# Mutating an antibody Fv against a Helicobacter GP-PDE domain-containing protein

The surface covered by the antibody comprised two helical stretches and neighbouring loop residues of a GP-PDE domain-containing protein from Helicobacter. It was rich in leucine, interspersed with aromatic, polar and charged side chains.

Target sequence, possibly a single domain: MIIIGHKAIAYSSFVKITSIDEISSTNQSCIVWFDSSTFTQEEGLELAKHCCEYEVRYAVMIYTLSDLLLYAALLPQYLIIPKSVQHKAKQYQAIIEHYLLDCKLLCVIKSNAQLAKIAQMGIDGVIFKQVLDNIPSLQH

Starting Fv: VH: EVQLLESGPGLVKPSQTLSLTCTVSGGSVDLDKYQLSWIRQHPGKGLEWIGYIKEGGKTNYNPSLKSRVAMSVDTSKNQFSLTLSSVTAADTAVYYCARETKNKIAEIIWGQGTLVTVSS VL: DIQMTQSPSSLSASVGDRVTIACRASQSVDEVLNWYQQKPGKAPKLLIYAASFLQSGVPSRFSGSGSGTDFTLTISSVRPEDFATYFCQQGFEKPYTFGQGTKVDIK

Predicted structure:
């Protein structure tokens, strides 16, 4: 199981973006990410298409099966689901496997206590909420 | 246009090994891009998934057939193959090969199917 | 194994009729369900994926619905080219399994 944000396990930094322009200010070793709910579907897909075309490593937080299917074809490294969508995690993982999608599914967690439950679901991995809450300073 | 064509014997005797080959034209069998599957259709019954071969040569077979089935890919001939050992009359079916494209949802191409009859 | 049971096994319809085909799973497959159309001597053709999503090039008169164990394929106004056999297939759990089929004939 992939574990992102555990102190004992090395991981890439996640940088939240709100536009294509913000990508150029990120380190290539980082994974850029965005929350699909803060965009229209068209706007979010344009951002994902840019990342796919320019081979930017990225992740998208999704809330619906429709968005899972649309974004997965644009080769995100991760699809992230919040706790509010966690009840659909097994379904989303089965979709990824059955329809041959390379992206990995991550559930947002807050603590180590949640690891055993998510591991039993057979999901690709987890991401600690703190990793997503850390917005890199663009003001130096 | 990508086309898949199954080839092999139309008649096989009980206890023998059934061997089928799927030849891909107008495309490839590259396991980095594609998953390759075999499906069969029994007379008067529905379809039965046999299994697939995917990236790294990894296979997944229907547990009901796992002890008797093997799949392989020959990229130099643009082909992939199915063997089924110790056949019985229950293995009489139309056998289809299929190719699915990774990261392109629901893109699947089927062969036209080949009838295999297991009879004394 | 998850068993998929279709009903009816066959039906007759006139051009313009609304046709409904049911598929029941022996345990929940959530929304990981496909619908296929097969004409005599041909391979199956995918119509619906993920229970309700229409495959590219499939006419909008086809629709899929359901979740869990109960699924429906609907043809809103059947056309002459729709007389075929229809199969559901679950992709939730291996081995992937199919329904026995529903033959739609002209009345």
């Amino acid at each position: 199981m992939i574990i992102i944000g555990h102190k004992a396990i090395a991981y890439s930094s996640f940088v939240k973006i709100t536009s294509i322009d913000e990508i150029s200010s990120t380190n290539q070793s980082c994974i850029v990410w965005f929350d699909s709910s803060t965009f229209t579907q068209e706007e979010g897909l344009e951002l994902a298409k840019h990342c796919c075309e320019y081979e930017v490593r990225y992740a998208v937080m999704i809330y619906t099966l429709s968005d899972l299917l649309l974004y997965a074809a644009l080769l995100p490294q991760y699809l992230i689901i919040p706790k509010s969508v966690q009840h659909k995690a097994k379904q989303y993982q089965a979709i990824i496997e059955h329809y041959l999608l390379d992206c990995k599914l991550l559930c947002v967690i807050k603590s180590n206590a949640q690891l055993a439950k998510i591991a039993q679901m057979g999901i690709d991995g987890v991401i600690f909420k703190q990793v997503l809450d850390n917005i890199p300073s663009l003001q130096h | 246009e990508v086309q898949l064509l199954e080839s092999g014997p139309g008649l096989v005797k009980p206890s023998q090994t059934l061997s089928l080959t799927c030849t891909v034209s107008g495309g490839s069998v590259d396991l980095d891009k594609y998953q390759l599957s075999w499906i069969r259709q029994h007379p008067g019954k529905g379809l039965e998934w046999i299994g697939y071969i995917k990236e790294g040569g990894k296979t997944n077979y229907n547990p009901s057939l796992k002890s008797r089935v093997a799949m392989s890919v020959d990229t130099s001939k643009n082909q992939f193959s199915l063997t089924l050992s110790s056949v019985t009359a229950a293995d009489t079916a139309v056998y289809y090969c299929a190719r699915e494209t990774k990261n392109k949802i629901a893109e699947i191409i089927w062969g036209q199917g080949t009838l295999v009859t297991v009879s004394s | 194994d998850i068993q998929m049971t279709q009903s009816p096994s066959s039906l007759s319809a006139s051009v313009g009729d609304r046709v409904t085909i049911a598929c029941r799973a022996s345990q929940s497959v959530d929304e990981v369900l496909n619908w296929y159309q097969q004409k005599p001597g041909k391979a199956p053709k995918l119509l619906i994926y993920a229970a309700s999503f229409l495959q590219s090039g499939v006419p909008s008169r086809f629709s899929g619905s359901g979740s869990g164990t109960d699924f429906t394929l609907t043809i809103s106004s059947v056309r002459p080219e729709d007389f075929a056999t229809y199969f559901c297939q679950q992709g939730f759990e291996k081995p992937y399994t199919f329904g026995q089929g529903t033959k739609v004939d002209i009345k």

All structures and changes in binding were computed, and none was checked by experiment. Numbering is sequential along each chain, not by an antibody scheme, and residues labelled heavy or light belong to the binder. Each trial was compared with its parent, the best design up to that point.

## Trial 1: light tyrosine 96 to lysine

Light Tyr96, in CDR-L3, rested against target His98. Its mutation to lysine was predicted to be advantageous and was carried forward. Lysine kept that contact, while light Val32 reached target Ala94 and light Asn34 lost its hydrogen bond to His98. These shifts did not clearly explain the gain.

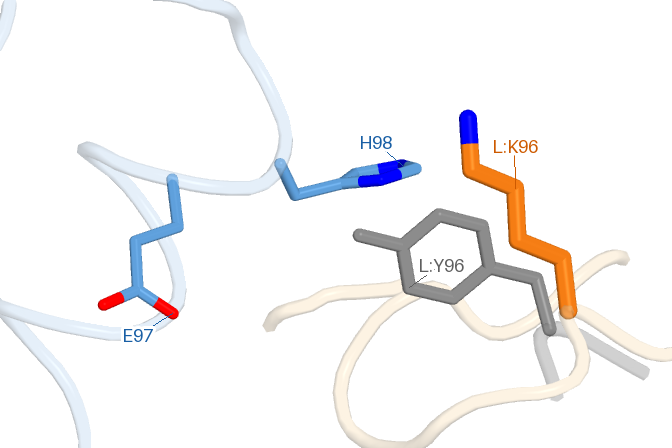
Light tyrosine 96 (gray) to lysine (orange), with target Glu97 and His98 (blue). Only one of the repeated predictions is pictured each time, with dashes for its possible hydrogen bonds; some don't hold up in repeat predictions, and the text doesn't count them.

## Trial 2: light asparagine 34 to tyrosine

Light Asn34, in CDR-L1, touched and hydrogen-bonded to target Tyr99. With tyrosine there, the design ranked far lower. The ring contacted target His98 and Tyr99, but its hydrogen bond went to His98, and light Val32 and Phe53 each lost a contact. The added bulk probably disturbed a close fit.

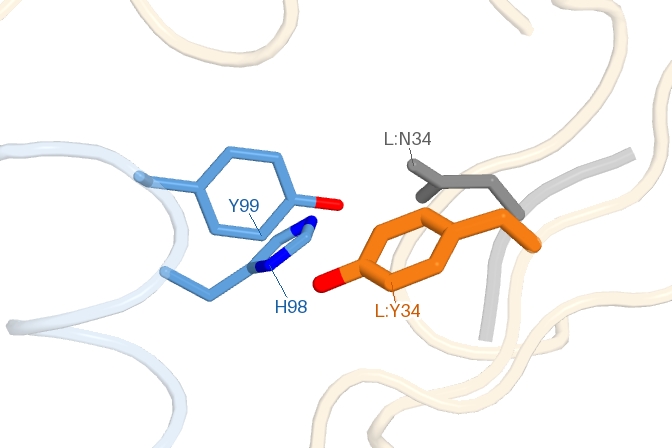
Light asparagine 34 to tyrosine, with target His98 and Tyr99.

## Trial 3: heavy asparagine 103 to methionine, light alanine 50 to valine

Heavy Asn103, in CDR-H3, touched target Leu75 and hydrogen-bonded to both side chain and backbone of target Asp102. Its own backbone bonded to that of target Leu100. In CDR-L2, the light Ala50 backbone bonded to target Tyr99.

The pair was predicted to be severely damaging. Both new residues added hydrophobic contacts, but the hydrogen bonds to Asp102 vanished, as did its salt bridge with heavy Lys102. Lost polar pairing may have outweighed the extra packing, although valine could also have contributed.

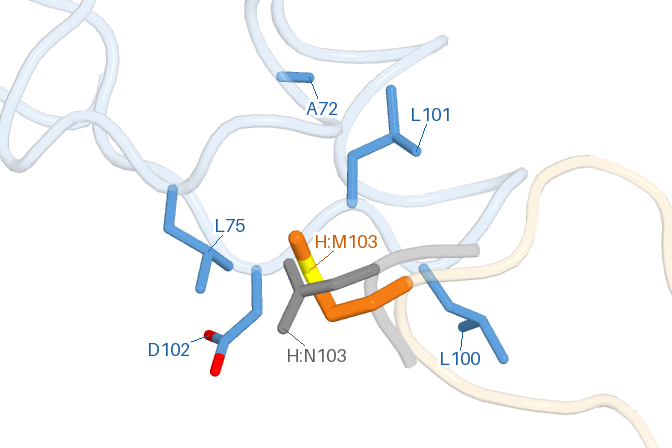
Heavy asparagine 103 to methionine, with target Ala72, Leu75, Leu100, Leu101 and Asp102.

## Trial 4: heavy glutamate 100 to tyrosine

Heavy Glu100, in CDR-H3, lay against target Leu100. Tyrosine was predicted to be tolerated, and the parent was kept. The ring met the same leucine, suggesting that this contact did not require a charge.

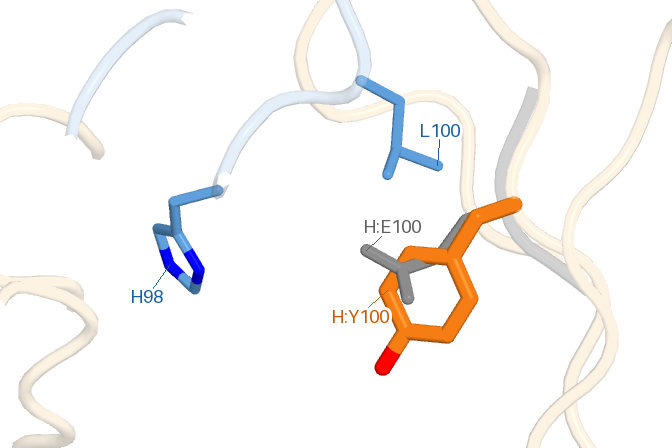
Heavy glutamate 100 to tyrosine, with target His98 and Leu100.

## Trial 5: heavy glutamate 100 to leucine, light aspartate 30 to histidine

Heavy Glu100 touched target Leu100, and light Asp30, in CDR-L1, touched target Gln91. The double mutant ranked higher and became the parent. Each new residue kept its predecessor's partner. Leucine may have suited its nonpolar neighbour, but tyrosine had brought no gain there, and neither mutation was tested alone.

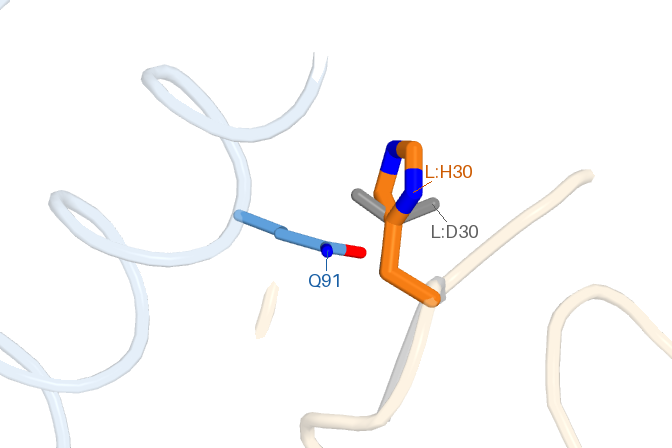
Light aspartate 30 to histidine, with target Gln91.

## Trial 6: heavy alanine 106 to tryptophan, light phenylalanine 53 to serine

Heavy Ala106, in CDR-H3, met target Tyr99, while light Phe53, in CDR-L2, covered target Leu65, Ser66 and Leu69. The variant was far inferior by the score. Tryptophan reached target Leu69 and Ala73, whereas serine only grazed Leu69. Heavy Leu100, light Tyr49 and light Lys96 lost packing, suggesting a wider disturbance that either mutation could have caused.

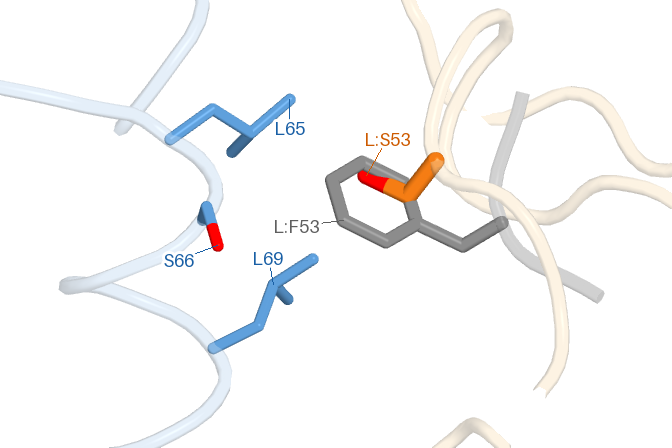
Light phenylalanine 53 to serine, with target Leu65, Ser66 and Leu69.

## Trial 7: heavy isoleucine 108 to glutamate

Heavy Ile108, in CDR-H3, had no persistent contact with the target. Glutamate ranked about level and was not adopted. It too stayed clear of the target, which probably explained why the charge mattered little.

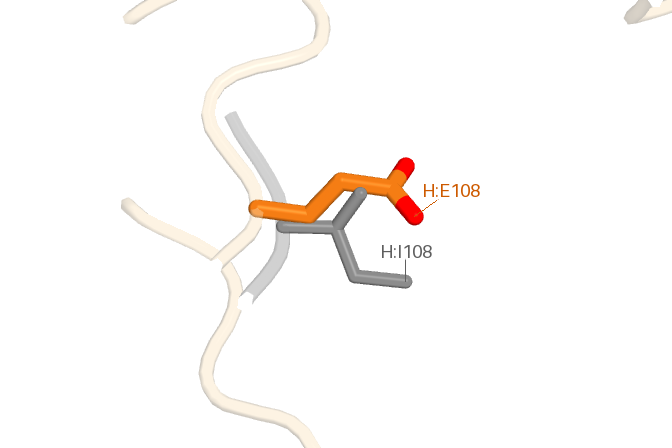
Heavy isoleucine 108 to glutamate, with no target residue near enough to draw.

## Trial 8: heavy asparagine 103 to tyrosine

Heavy Asn103 sat against target Leu75 and hydrogen-bonded to target Leu100 and Asp102. Tyrosine ranked far below the parent. The backbone bond to Leu100 survived and target Leu101 came into contact, but the Leu75 contact, the Asp102 hydrogen bonds and the heavy Lys102 salt bridge were lost. Ring packing apparently could not replace this polar network.

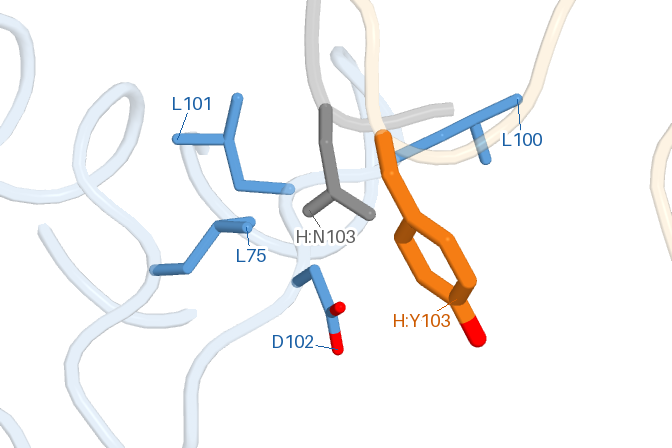
Heavy asparagine 103 to tyrosine, with target Leu75, Leu100, Leu101 and Asp102.

## Trial 9: light leucine 33 to tyrosine, light phenylalanine 53 to isoleucine

Light Leu33, in CDR-L1, only brushed target Tyr99, while light Phe53 spanned target Leu65, Ser66 and Leu69. The pair was predicted to be tolerated, leaving the parent in place. Tyrosine remained peripheral and isoleucine scarcely reached Leu69, though contacts appeared elsewhere, including light Phe92 with target Gln91. The ring at light 53 thus seemed dispensable in this setting.

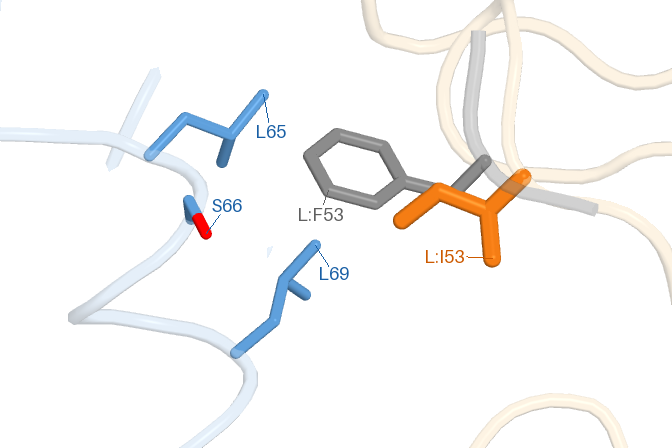
Light phenylalanine 53 to isoleucine, with target Leu65, Ser66 and Leu69.

## Trial 10: heavy glycine 57 to leucine

Heavy Gly57, in CDR-H2, lay outside the interface. Leucine left the ranking essentially unchanged and was not retained. No contact changed, presumably because the position was too far from the target.

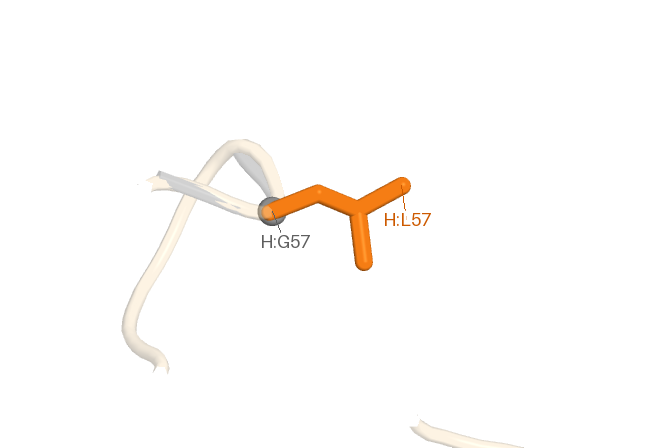
Heavy glycine 57 to leucine, with no target residue near enough to draw.

## Trial 11: heavy isoleucine 105 to leucine, light leucine 33 to phenylalanine

Heavy Ile105, in CDR-H3, nestled against target Leu69 and Leu101, and light Leu33 skimmed target Tyr99. The prediction was neutral, so the parent stood. The new leucine held Leu69 but lost Leu101, while phenylalanine hardly met Tyr99. Preserving hydrophobic character may have been enough.

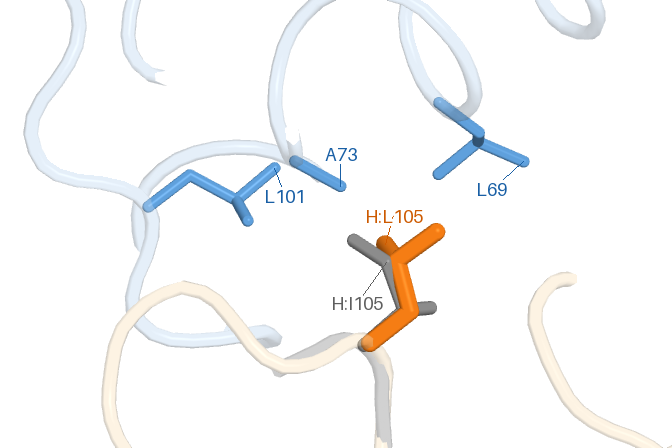
Heavy isoleucine 105 to leucine, with target Leu69, Ala73 and Leu101.

## Trial 12: heavy asparagine 103 to aspartate, light tyrosine 49 to phenylalanine

Heavy Asn103 hydrogen-bonded to target Asp102, and light Tyr49, in the framework, leaned on target Tyr99. Together the mutations were predicted to be strongly damaging. Aspartate kept the modelled bonds to the target backbone but lost the one to the Asp102 side chain, and the heavy Lys102 salt bridge broke. Phenylalanine still met Tyr99. Repulsion between the two aspartates was the likelier cause, though the mutations were not separated.

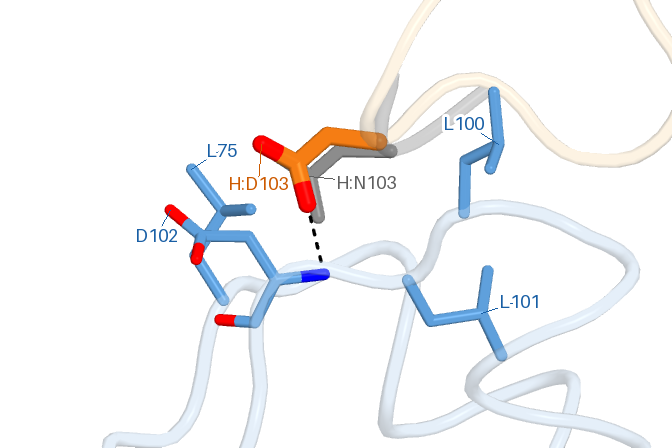
Heavy asparagine 103 to aspartate, with target Leu75, Leu100, Leu101 and Asp102.

## Trial 13: heavy lysine 102 to phenylalanine, heavy asparagine 103 to tyrosine

Heavy Lys102, in CDR-H3, touched target Leu100 and formed a salt bridge with target Asp102, while heavy Asn103 hydrogen-bonded to both. The aromatic pair ranked far lower. The complex could not be modelled reliably, so its contacts were unknown. Removing both polar partners of Asp102 was a plausible explanation.

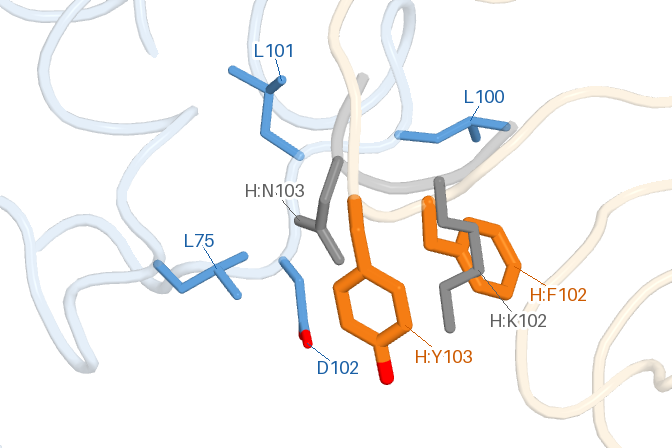
Heavy lysine 102 to phenylalanine and asparagine 103 to tyrosine, with target Leu75, Leu100, Leu101 and Asp102.

## Trial 14: light histidine 30 to glycine, light lysine 96 to tyrosine

Light His30 rested on target Gln91, and light Lys96 touched and, in this parent, hydrogen-bonded to target His98. The variant was superior by the score and was adopted. Glycine hardly reached Gln91, which gained a hydrogen bond with the light Glu31 backbone and a contact with light Phe92. The restored tyrosine lay against His98.

Glycine may have let its neighbours settle closer, but its effect was not isolated. Because lysine had outranked tyrosine in trial 1, the reversion itself was not necessarily helpful.

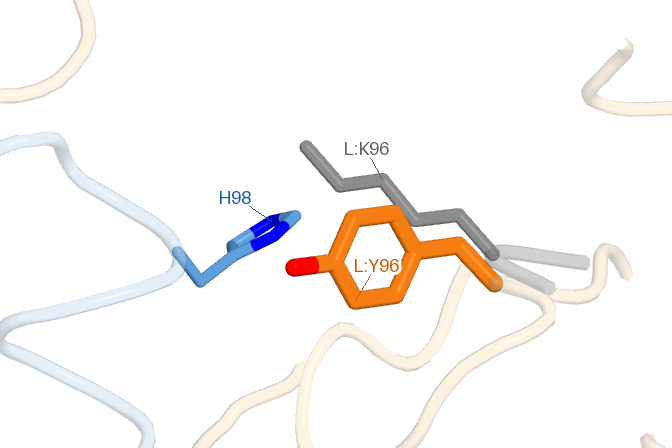
Light lysine 96 to tyrosine, with target His98.

## The resulting design

The trial 14 design was the best overall, ranking far above the start with a confidently predicted interface. Its net mutations were heavy glutamate 100 to leucine and light aspartate 30 to glycine.

Final Fv: VH: EVQLLESGPGLVKPSQTLSLTCTVSGGSVDLDKYQLSWIRQHPGKGLEWIGYIKEGGKTNYNPSLKSRVAMSVDTSKNQFSLTLSSVTAADTAVYYCARLTKNKIAEIIWGQGTLVTVSS VL: DIQMTQSPSSLSASVGDRVTIACRASQSVGEVLNWYQQKPGKAPKLLIYAASFLQSGVPSRFSGSGSGTDFTLTISSVRPEDFATYFCQQGFEKPYTFGQGTKVDIK

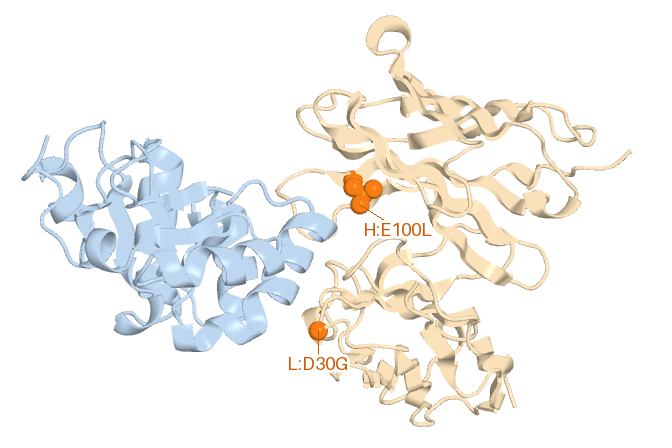
The final complex, with the target pale blue, the binder pale orange and side chains differing from the start as orange spheres.

## What the target wanted from a binder

The predictions most clearly favored a neutral amide at heavy 103, hydrogen-bonded to target Asp102, with heavy Lys102 supplying a salt bridge alongside. Nearby, the best design met the target's leucines with aliphatic side chains at heavy 100 and 105, where the exact residue seemed less critical.

Against target His98 and Tyr99, the predictions favored compact, polar light Asn34, accompanied by small light Ala50 and aromatic light Tyr49. Light 96 accommodated tyrosine or lysine, light 53 phenylalanine or isoleucine, and the best design had glycine at light 30 beside target Gln91.

The choices predicted to be worth avoiding were tyrosine at light 34 and bulky or acidic residues at heavy 103, of which only tyrosine was tested alone. Tryptophan at heavy 106 combined with serine at light 53 was also strongly disfavored.